# Substitutions at the interface of a minibinder and a Streptomyces HPt domain-containing protein

The starting design was a 63-residue minibinder with three helices, two of which lay against a largely helical face of an HPt domain-containing protein from Streptomyces. All structures and outcomes reported here were predicted by modelling and, though plausible, have not been checked by experiment.

Target sequence: MHDPTPYAIHLADSIAIQLGQLSELLAQASPQQAAQILGQVLDLDDGILGRITGLMSTGSRFAKTHSERGILPPAVWLAVGRAANELDAVGRDLDEHVGTLRALAEAPVSTRSASPAPVASALVVRRRR

Starting binder sequence: MSRRERLHAQLVQMNFDMLDLLKEQLRELAESDDEEERAEIEEIIAMILDAVAPHPEVFAYLN

Computed backbone of the complex, before any changes:
Amino acid sequence: MHDPTPYAIHLADSIAIQLGQLSELLAQASPQQAAQILGQVLDLDDGILGRITGLMSTGSRFAKTHSERGILPPAVWLAVGRAANELDAVGRDLDEHVGTLRALAEAPVSTRSASPAPVASALVVRRRR
Amino acid sequence: MSRRERLHAQLVQMNFDMLDLLKEQLRELAESDDEEERAEIEEIIAMILDAVAPHPEVFAYLN
């Protein structure tokens, strides 16, 4: 196998930095913006979680080949494959909530009123009325 | 085929390969008289069982 390792390591480092930047943006986001960001992250077709799952599955295939040749222990193959299966399960579980996130991201500006007066002070006249 | 469908197919194949290893390990266990070798095989079997996901296609493969 040709070894593109220097480029691949650079790419992995760049992805890790960008995930950190995305996490910072999420921490500062409004609820509507956070819902948009999370919905994108969790999208099964185009999102980050599905792509990481695919990366682990590809890594398992690599590890299987080298385990069959005695280069890697089977435990590595099985651990990476387990990670792929577990990430897939997490992604499918979270997908049940993507519709809720999309609804929040697209909701009209109306929210619950900050605190309706509980019988309110705006209707102090309630008992005379 | 969507990316989601391609990922699913890839994961199913991965699980099939784990089950192929399980079959091989069970055969090797049946043939082994060395206690240390048997313990190593049993550890691998336990790891496979912990790793495999129950996809519907995987159930069909086991039939």

The binder's first helix ran from the target's acidic loop around Asp45, past Ser57, to a hydrophobic patch at Trp77 and Leu78. Its second helix and the following loop covered target Ala75, Leu78, Arg82 and Asn85. Each step was made on the best design so far, the parent sequence, and substitutions were carried forward only when the variant outperformed it.

## The acidic loop and its neighbouring helix

In step 1, Arg3Asp made no appreciable difference in silico. Binder Arg3 had hydrogen-bonded to the backbone of target Asp45 while lying against the like-charged Arg51. Aspartate formed a salt bridge with that arginine but sat near target Asp46, so it may have exchanged one repulsion for another.

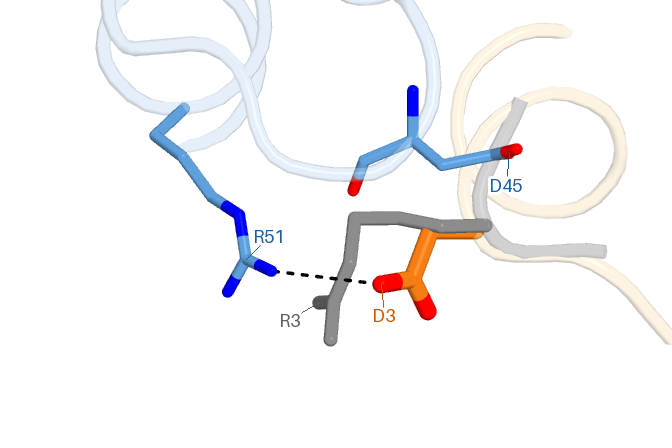
Arg3Asp beside target Asp45 and Arg51, with the old side chain in gray, the new one in orange and target residues in blue. In every panel, a dashed line is a polar contact in that particular model; the text goes by what most predictions agree on, which may be fewer bonds.

Step 2, Arg4Lys, also performed about as well as the parent sequence. Lysine kept the contact with target Leu44 and the backbone hydrogen bond to Asp45, but not the salt bridge to Asp45, which therefore seemed to contribute little.

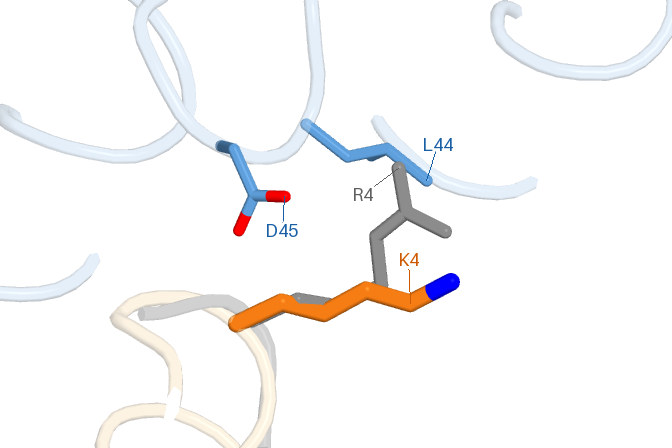
Arg4Lys with target Leu44 and Asp45.

With Leu7Tyr/Met47Tyr in step 3, the modelled interface deteriorated. Binder position 7 moved from target Gly50 and Thr53 to Gly54, and position 47 kept Leu78 but lost Ala75. Binder Gln10 also lost its hydrogen bond to target Thr58, and Met14 its contact with target Ser57. The rings may have been too bulky for these close-fitting sites, although neither was tested alone.

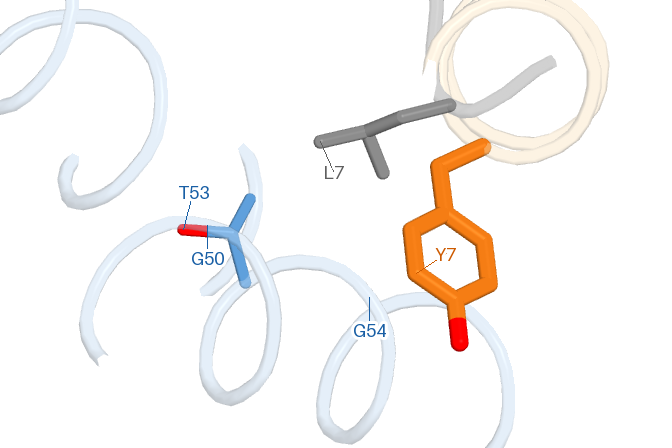
Leu7Tyr with target Gly50, Thr53 and Gly54.

Arg4Trp/Asp17Gln, in step 4, left performance essentially unchanged. Like lysine, tryptophan rested on target Leu44 and preserved the backbone hydrogen bond to Asp45, a bond that needs no particular side chain. Binder Gln17 stayed against target Lys64 but left Trp77.

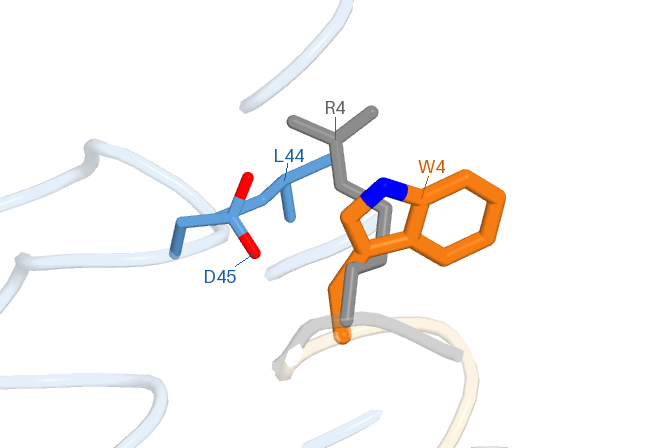
Arg4Trp next to target Leu44 and Asp45.

## The hydrophobic patch and the central helical face

Step 5 introduced Leu21Tyr/Ile44Leu, which outperformed the parent sequence in silico. Binder Leu21 had lain on target Trp77 and Leu78, whereas tyrosine spanned Pro74 and Trp77. Binder Leu44 also settled against target Pro74, which isoleucine had only grazed. Aromatic and aliphatic groups both pack well against proline, so better coverage of Pro74 was a plausible cause, though the two contributions could not be separated. Both substitutions were carried forward.

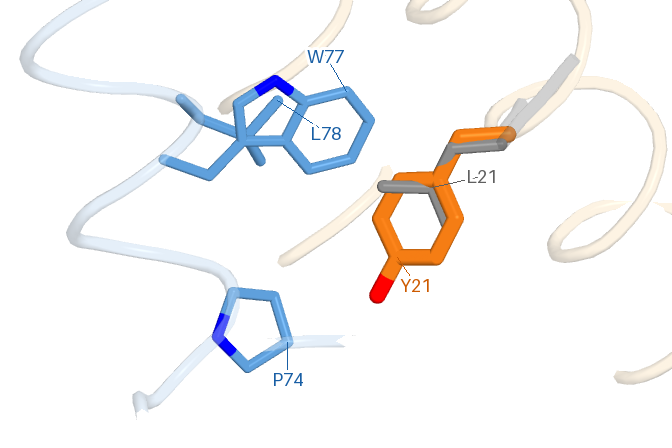
Leu21Tyr with target Pro74, Trp77 and Leu78.

Against this new parent sequence, Asp17Ala was neutral in step 6. Alanine still contacted target Lys64, suggesting that the aspartate's charge had added little.

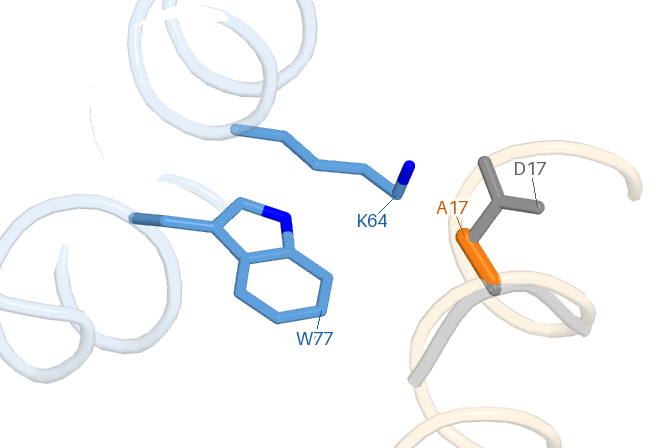
Asp17Ala beside target Lys64 and Trp77.

In step 7, Gln10Asn likewise had no clear effect. Glutamine had hydrogen-bonded to target Ser57 and Thr58, while the shorter asparagine only brushed Ser57 and Arg61. The contacts did not explain why this loss was tolerated.

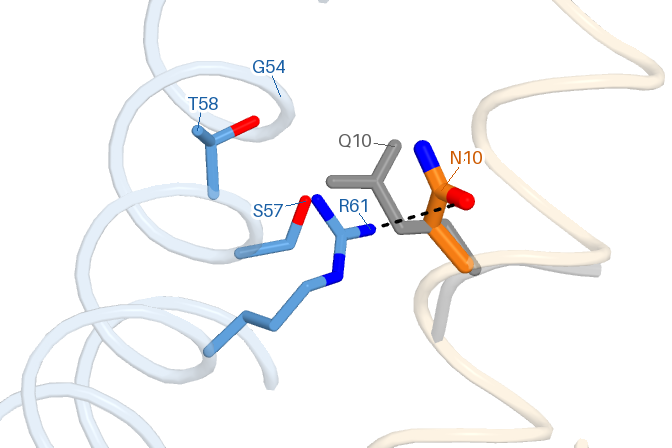
Gln10Asn with target Gly54, Ser57, Thr58 and Arg61.

The modelled interface held steady with Leu11Ile/Ala60Arg in step 8. Binder Ile11 retained target Ala84 and Asp88 but gave up Thr53, and binder position 60, on the third helix, made no lasting contact as either residue. In the binder's loop, Pro54 and His55 replaced Ala53 against target Asn85.

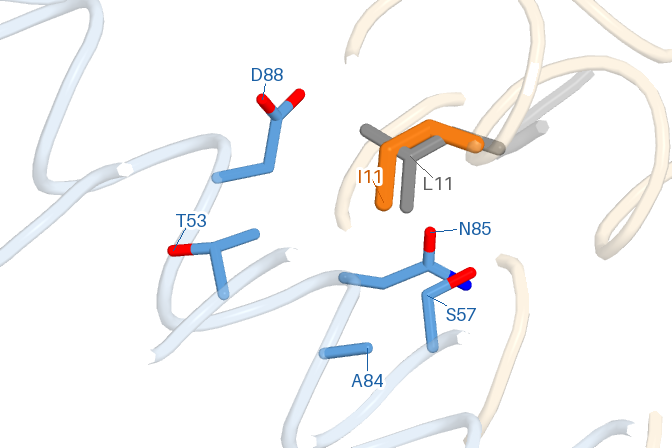
Leu11Ile among target Thr53, Ser57, Ala84, Asn85 and Asp88.

Asn15Tyr/Met18Gln underperformed in silico in step 9. Binder Asn15 had hydrogen-bonded to target Asn85, but tyrosine found no stable partner. Binder Met18 had covered target Trp77, Leu78 and Gly81, of which the more polar glutamine kept only Trp77. Either loss could have been responsible, and a new salt bridge from binder Asp50 to target Arg82 evidently did not compensate.

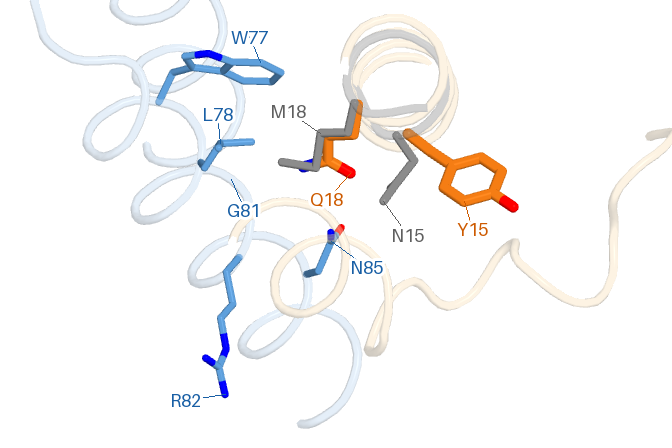
Asn15Tyr/Met18Gln with target Trp77, Leu78, Gly81, Arg82 and Asn85.

Step 10 combined Met14Tyr/Tyr21Leu, and the modelled interface deteriorated sharply. Binder Met14 had fitted against the small target residues Ser60, Gly81 and Ala84, and Tyr21 against target Pro74 and Trp77. The variant could not be placed reliably on the target, so its contacts were unknown. Since the starting design had accommodated Leu21, crowding by Tyr14 was the likelier cause, although the reversion may have contributed.

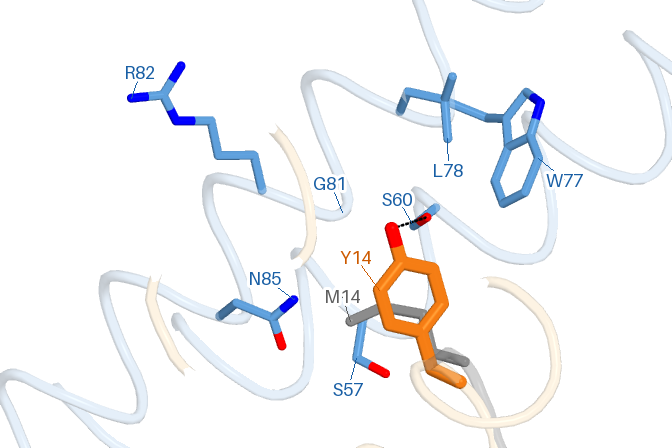
Met14Tyr with nearby target residues, including Ser57, Ser60, Trp77 and Gly81.

Leu11Ile/Leu44Lys roughly matched the parent sequence in step 11. Binder Ile11 again lost target Thr53, and Lys44 only skimmed target Pro74 and Leu78. New polar contacts, including salt bridges from binder Arg4 and Asp50 to target Asp45 and Arg82 respectively, may have offset the reduced packing.

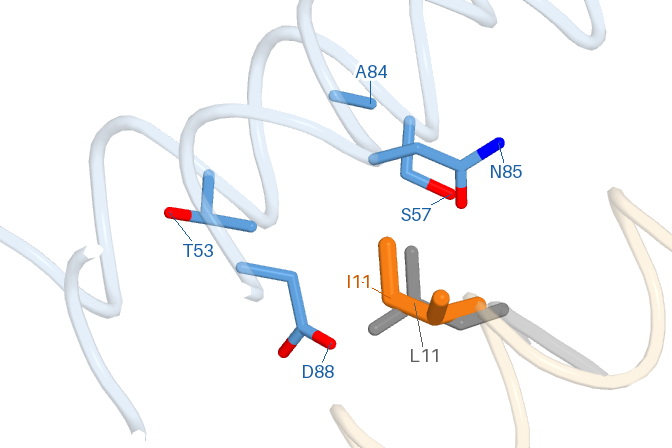
Leu11Ile with target Thr53, Ser57, Ala84, Asn85 and Asp88.

Step 12, Asp17Val/Asp50Glu, brought no net change either. Valine touched target Trp77 as well as Lys64, and the longer glutamate formed a salt bridge with target Arg82, which aspartate had scarcely reached. Such a bridge may yield little when both charges are already well solvated by water.

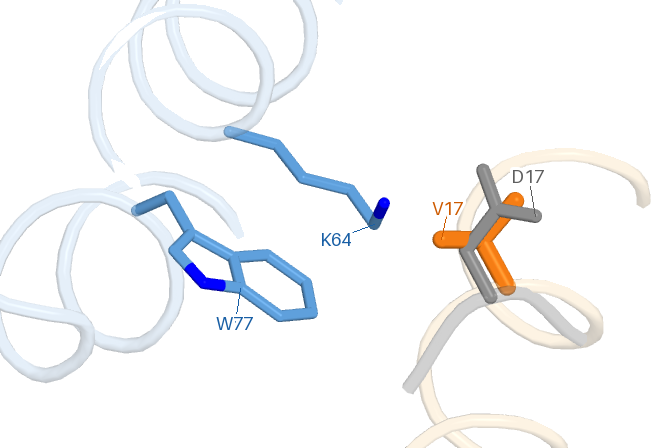
Asp17Val beside target Lys64 and Trp77.

## The surfaces around target Ser57 and Asp88

In step 13, Met14Asp improved the modelled interface. Aspartate gave up methionine's contacts with target Ser60, Gly81 and Ala84, instead hydrogen-bonding to Ser57 and lying against Arg61 in a salt bridge. Binder Gln10 also gained packing and a backbone hydrogen bond with target Arg61. The gain belonged to this lone substitution, probably because a short acidic side chain could engage both the hydroxyl and the positive charge. Asp14 joined Tyr21 and Leu44 in the parent sequence.

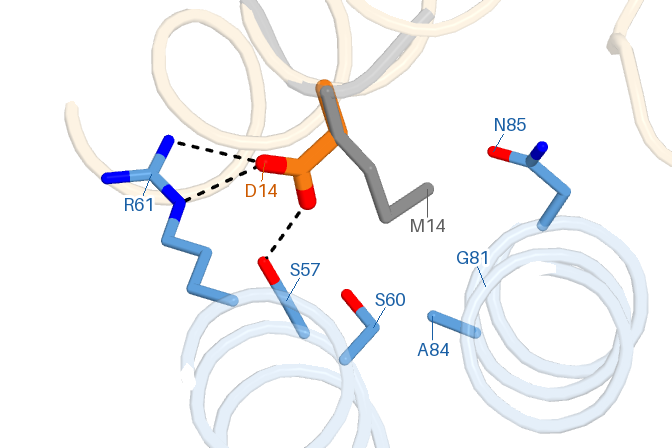
Met14Asp with target Ser57, Ser60, Arg61, Gly81, Ala84 and Asn85.

Phe16Ile/His55Tyr performed on a par with that sequence in step 14. Binder His55 had only grazed target Asn85, Asp88 and Arg92, whereas tyrosine rested on Asn85 and Asp88 and hydrogen-bonded to the latter. Binder position 16 had no persistent target contact before or after, and the contacts left the lack of benefit unexplained.

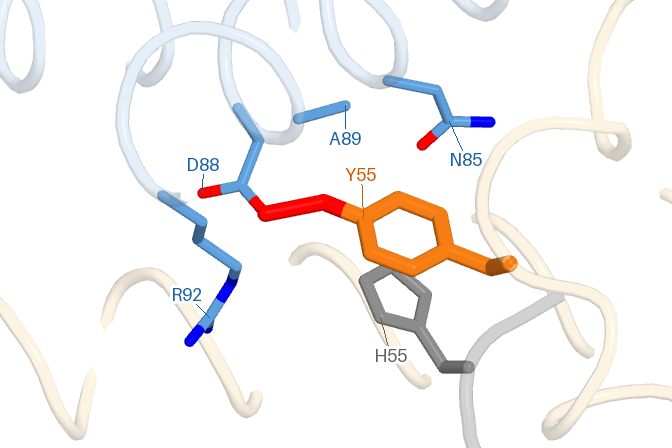
His55Tyr near target Asn85, Asp88, Ala89 and Arg92.

In step 15, Asp14Tyr/Val52Thr underperformed by a wide margin in silico. Tyrosine lay on target Ser60 and Gly81 and hydrogen-bonded to the Gly81 backbone, but aspartate's links to Ser57 and Arg61 disappeared. Binder Gln10 also lost its packing on both and its backbone bond to target Arg61. Binder position 52 remained marginal to the interface, so loss of this polar network was the more probable cause.

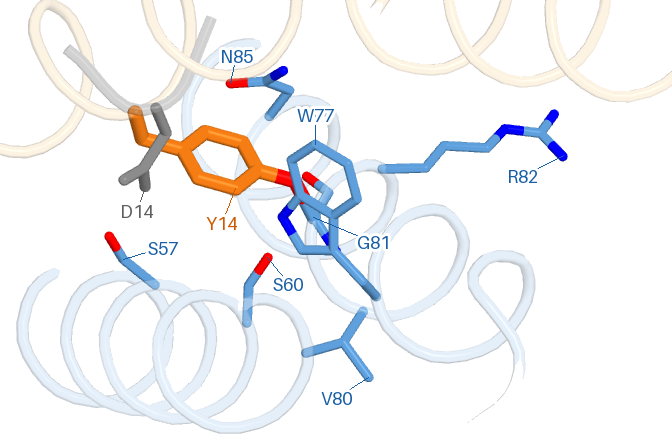
Asp14Tyr with surrounding target residues, including Ser57, Ser60, Trp77 and Gly81.

His55Tyr/Phe59Ile, in step 16, outperformed the parent sequence in silico, and both substitutions were kept. Tyrosine again replaced histidine's glancing contacts with a hydrogen bond to target Asp88, whose carboxylate is a good acceptor for a phenolic hydroxyl. Binder position 59 did not consistently touch the target as either residue. Because His55Tyr had brought no gain alongside Phe16Ile, the accompanying substitution appeared to matter, perhaps through the binder's internal packing.

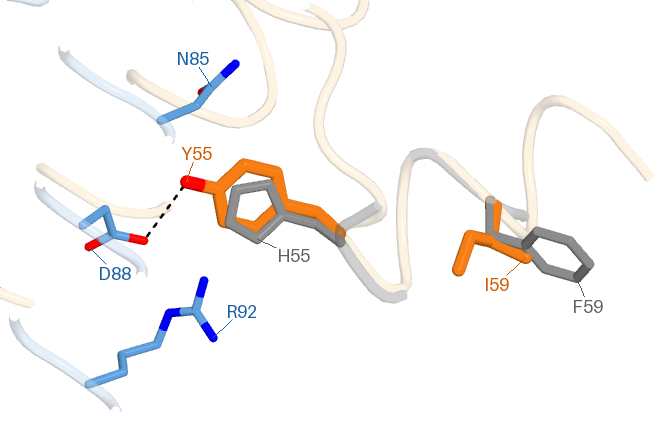
His55Tyr/Phe59Ile with target Asn85, Asp88 and Arg92.

Gln10Glu/Asp20Pro caused a large deterioration of the modelled interface in step 17. Glutamate formed a salt bridge with target Arg61 but lost glutamine's hydrogen bonds and packing with Ser57 and Arg61. Binder Pro20 had no regular target partner, yet it lay within the first helix, where proline tends to disrupt backbone hydrogen bonding. Either effect could have accounted for the result.

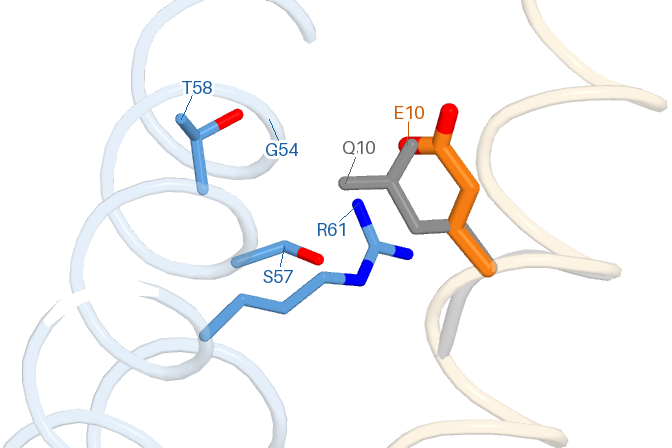
Gln10Glu with target Gly54, Ser57, Thr58 and Arg61.

## The interface as a whole

The best design came from step 16 and carried Met14Asp/Leu21Tyr/Ile44Leu/His55Tyr/Phe59Ile. It far outperformed the starting design in silico, and its interface was predicted with confidence.

Final binder sequence: MSRRERLHAQLVQDNFDMLDYLKEQLRELAESDDEEERAEIEELIAMILDAVAPYPEVIAYLN

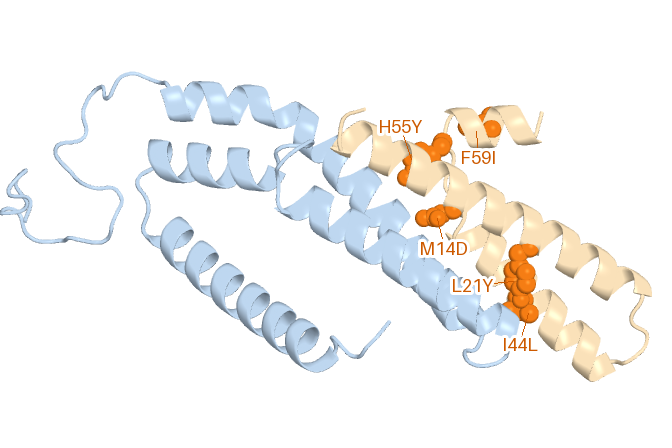
The final complex, with the target in pale blue, the binder in pale orange and side chains that differ from the start as orange spheres.

The predictions favored a binder with a polar centre and hydrophobic cover beside it. The clearest preference was for aspartate at binder position 14, engaging target Ser57 and Arg61 together with binder Gln10. The target patch of Pro74, Ala75, Trp77 and Leu78 was served by nonpolar or aromatic side chains, namely binder Met18, Tyr21, Leu44, Met47 and Ile48. Binder Leu7 and Leu11 supplied further aliphatic packing. Hydrogen-bonding side chains at binder positions 15 and 55 met target Asn85 and Asp88, although Tyr55 was favored only in combination with Ile59.

Binder positions 3, 4 and 17 tolerated varied chemistry, and extra salt bridges at the periphery brought no evident gain. The predictions disfavored variants with tyrosine at position 14, as well as Leu7Tyr/Met47Tyr, Asn15Tyr/Met18Gln and Gln10Glu/Asp20Pro. All were tested as pairs, so the lessons remained inferences: avoid large rings where the helices fit closely, polar replacements for binder Met18, and proline within the main contact helix.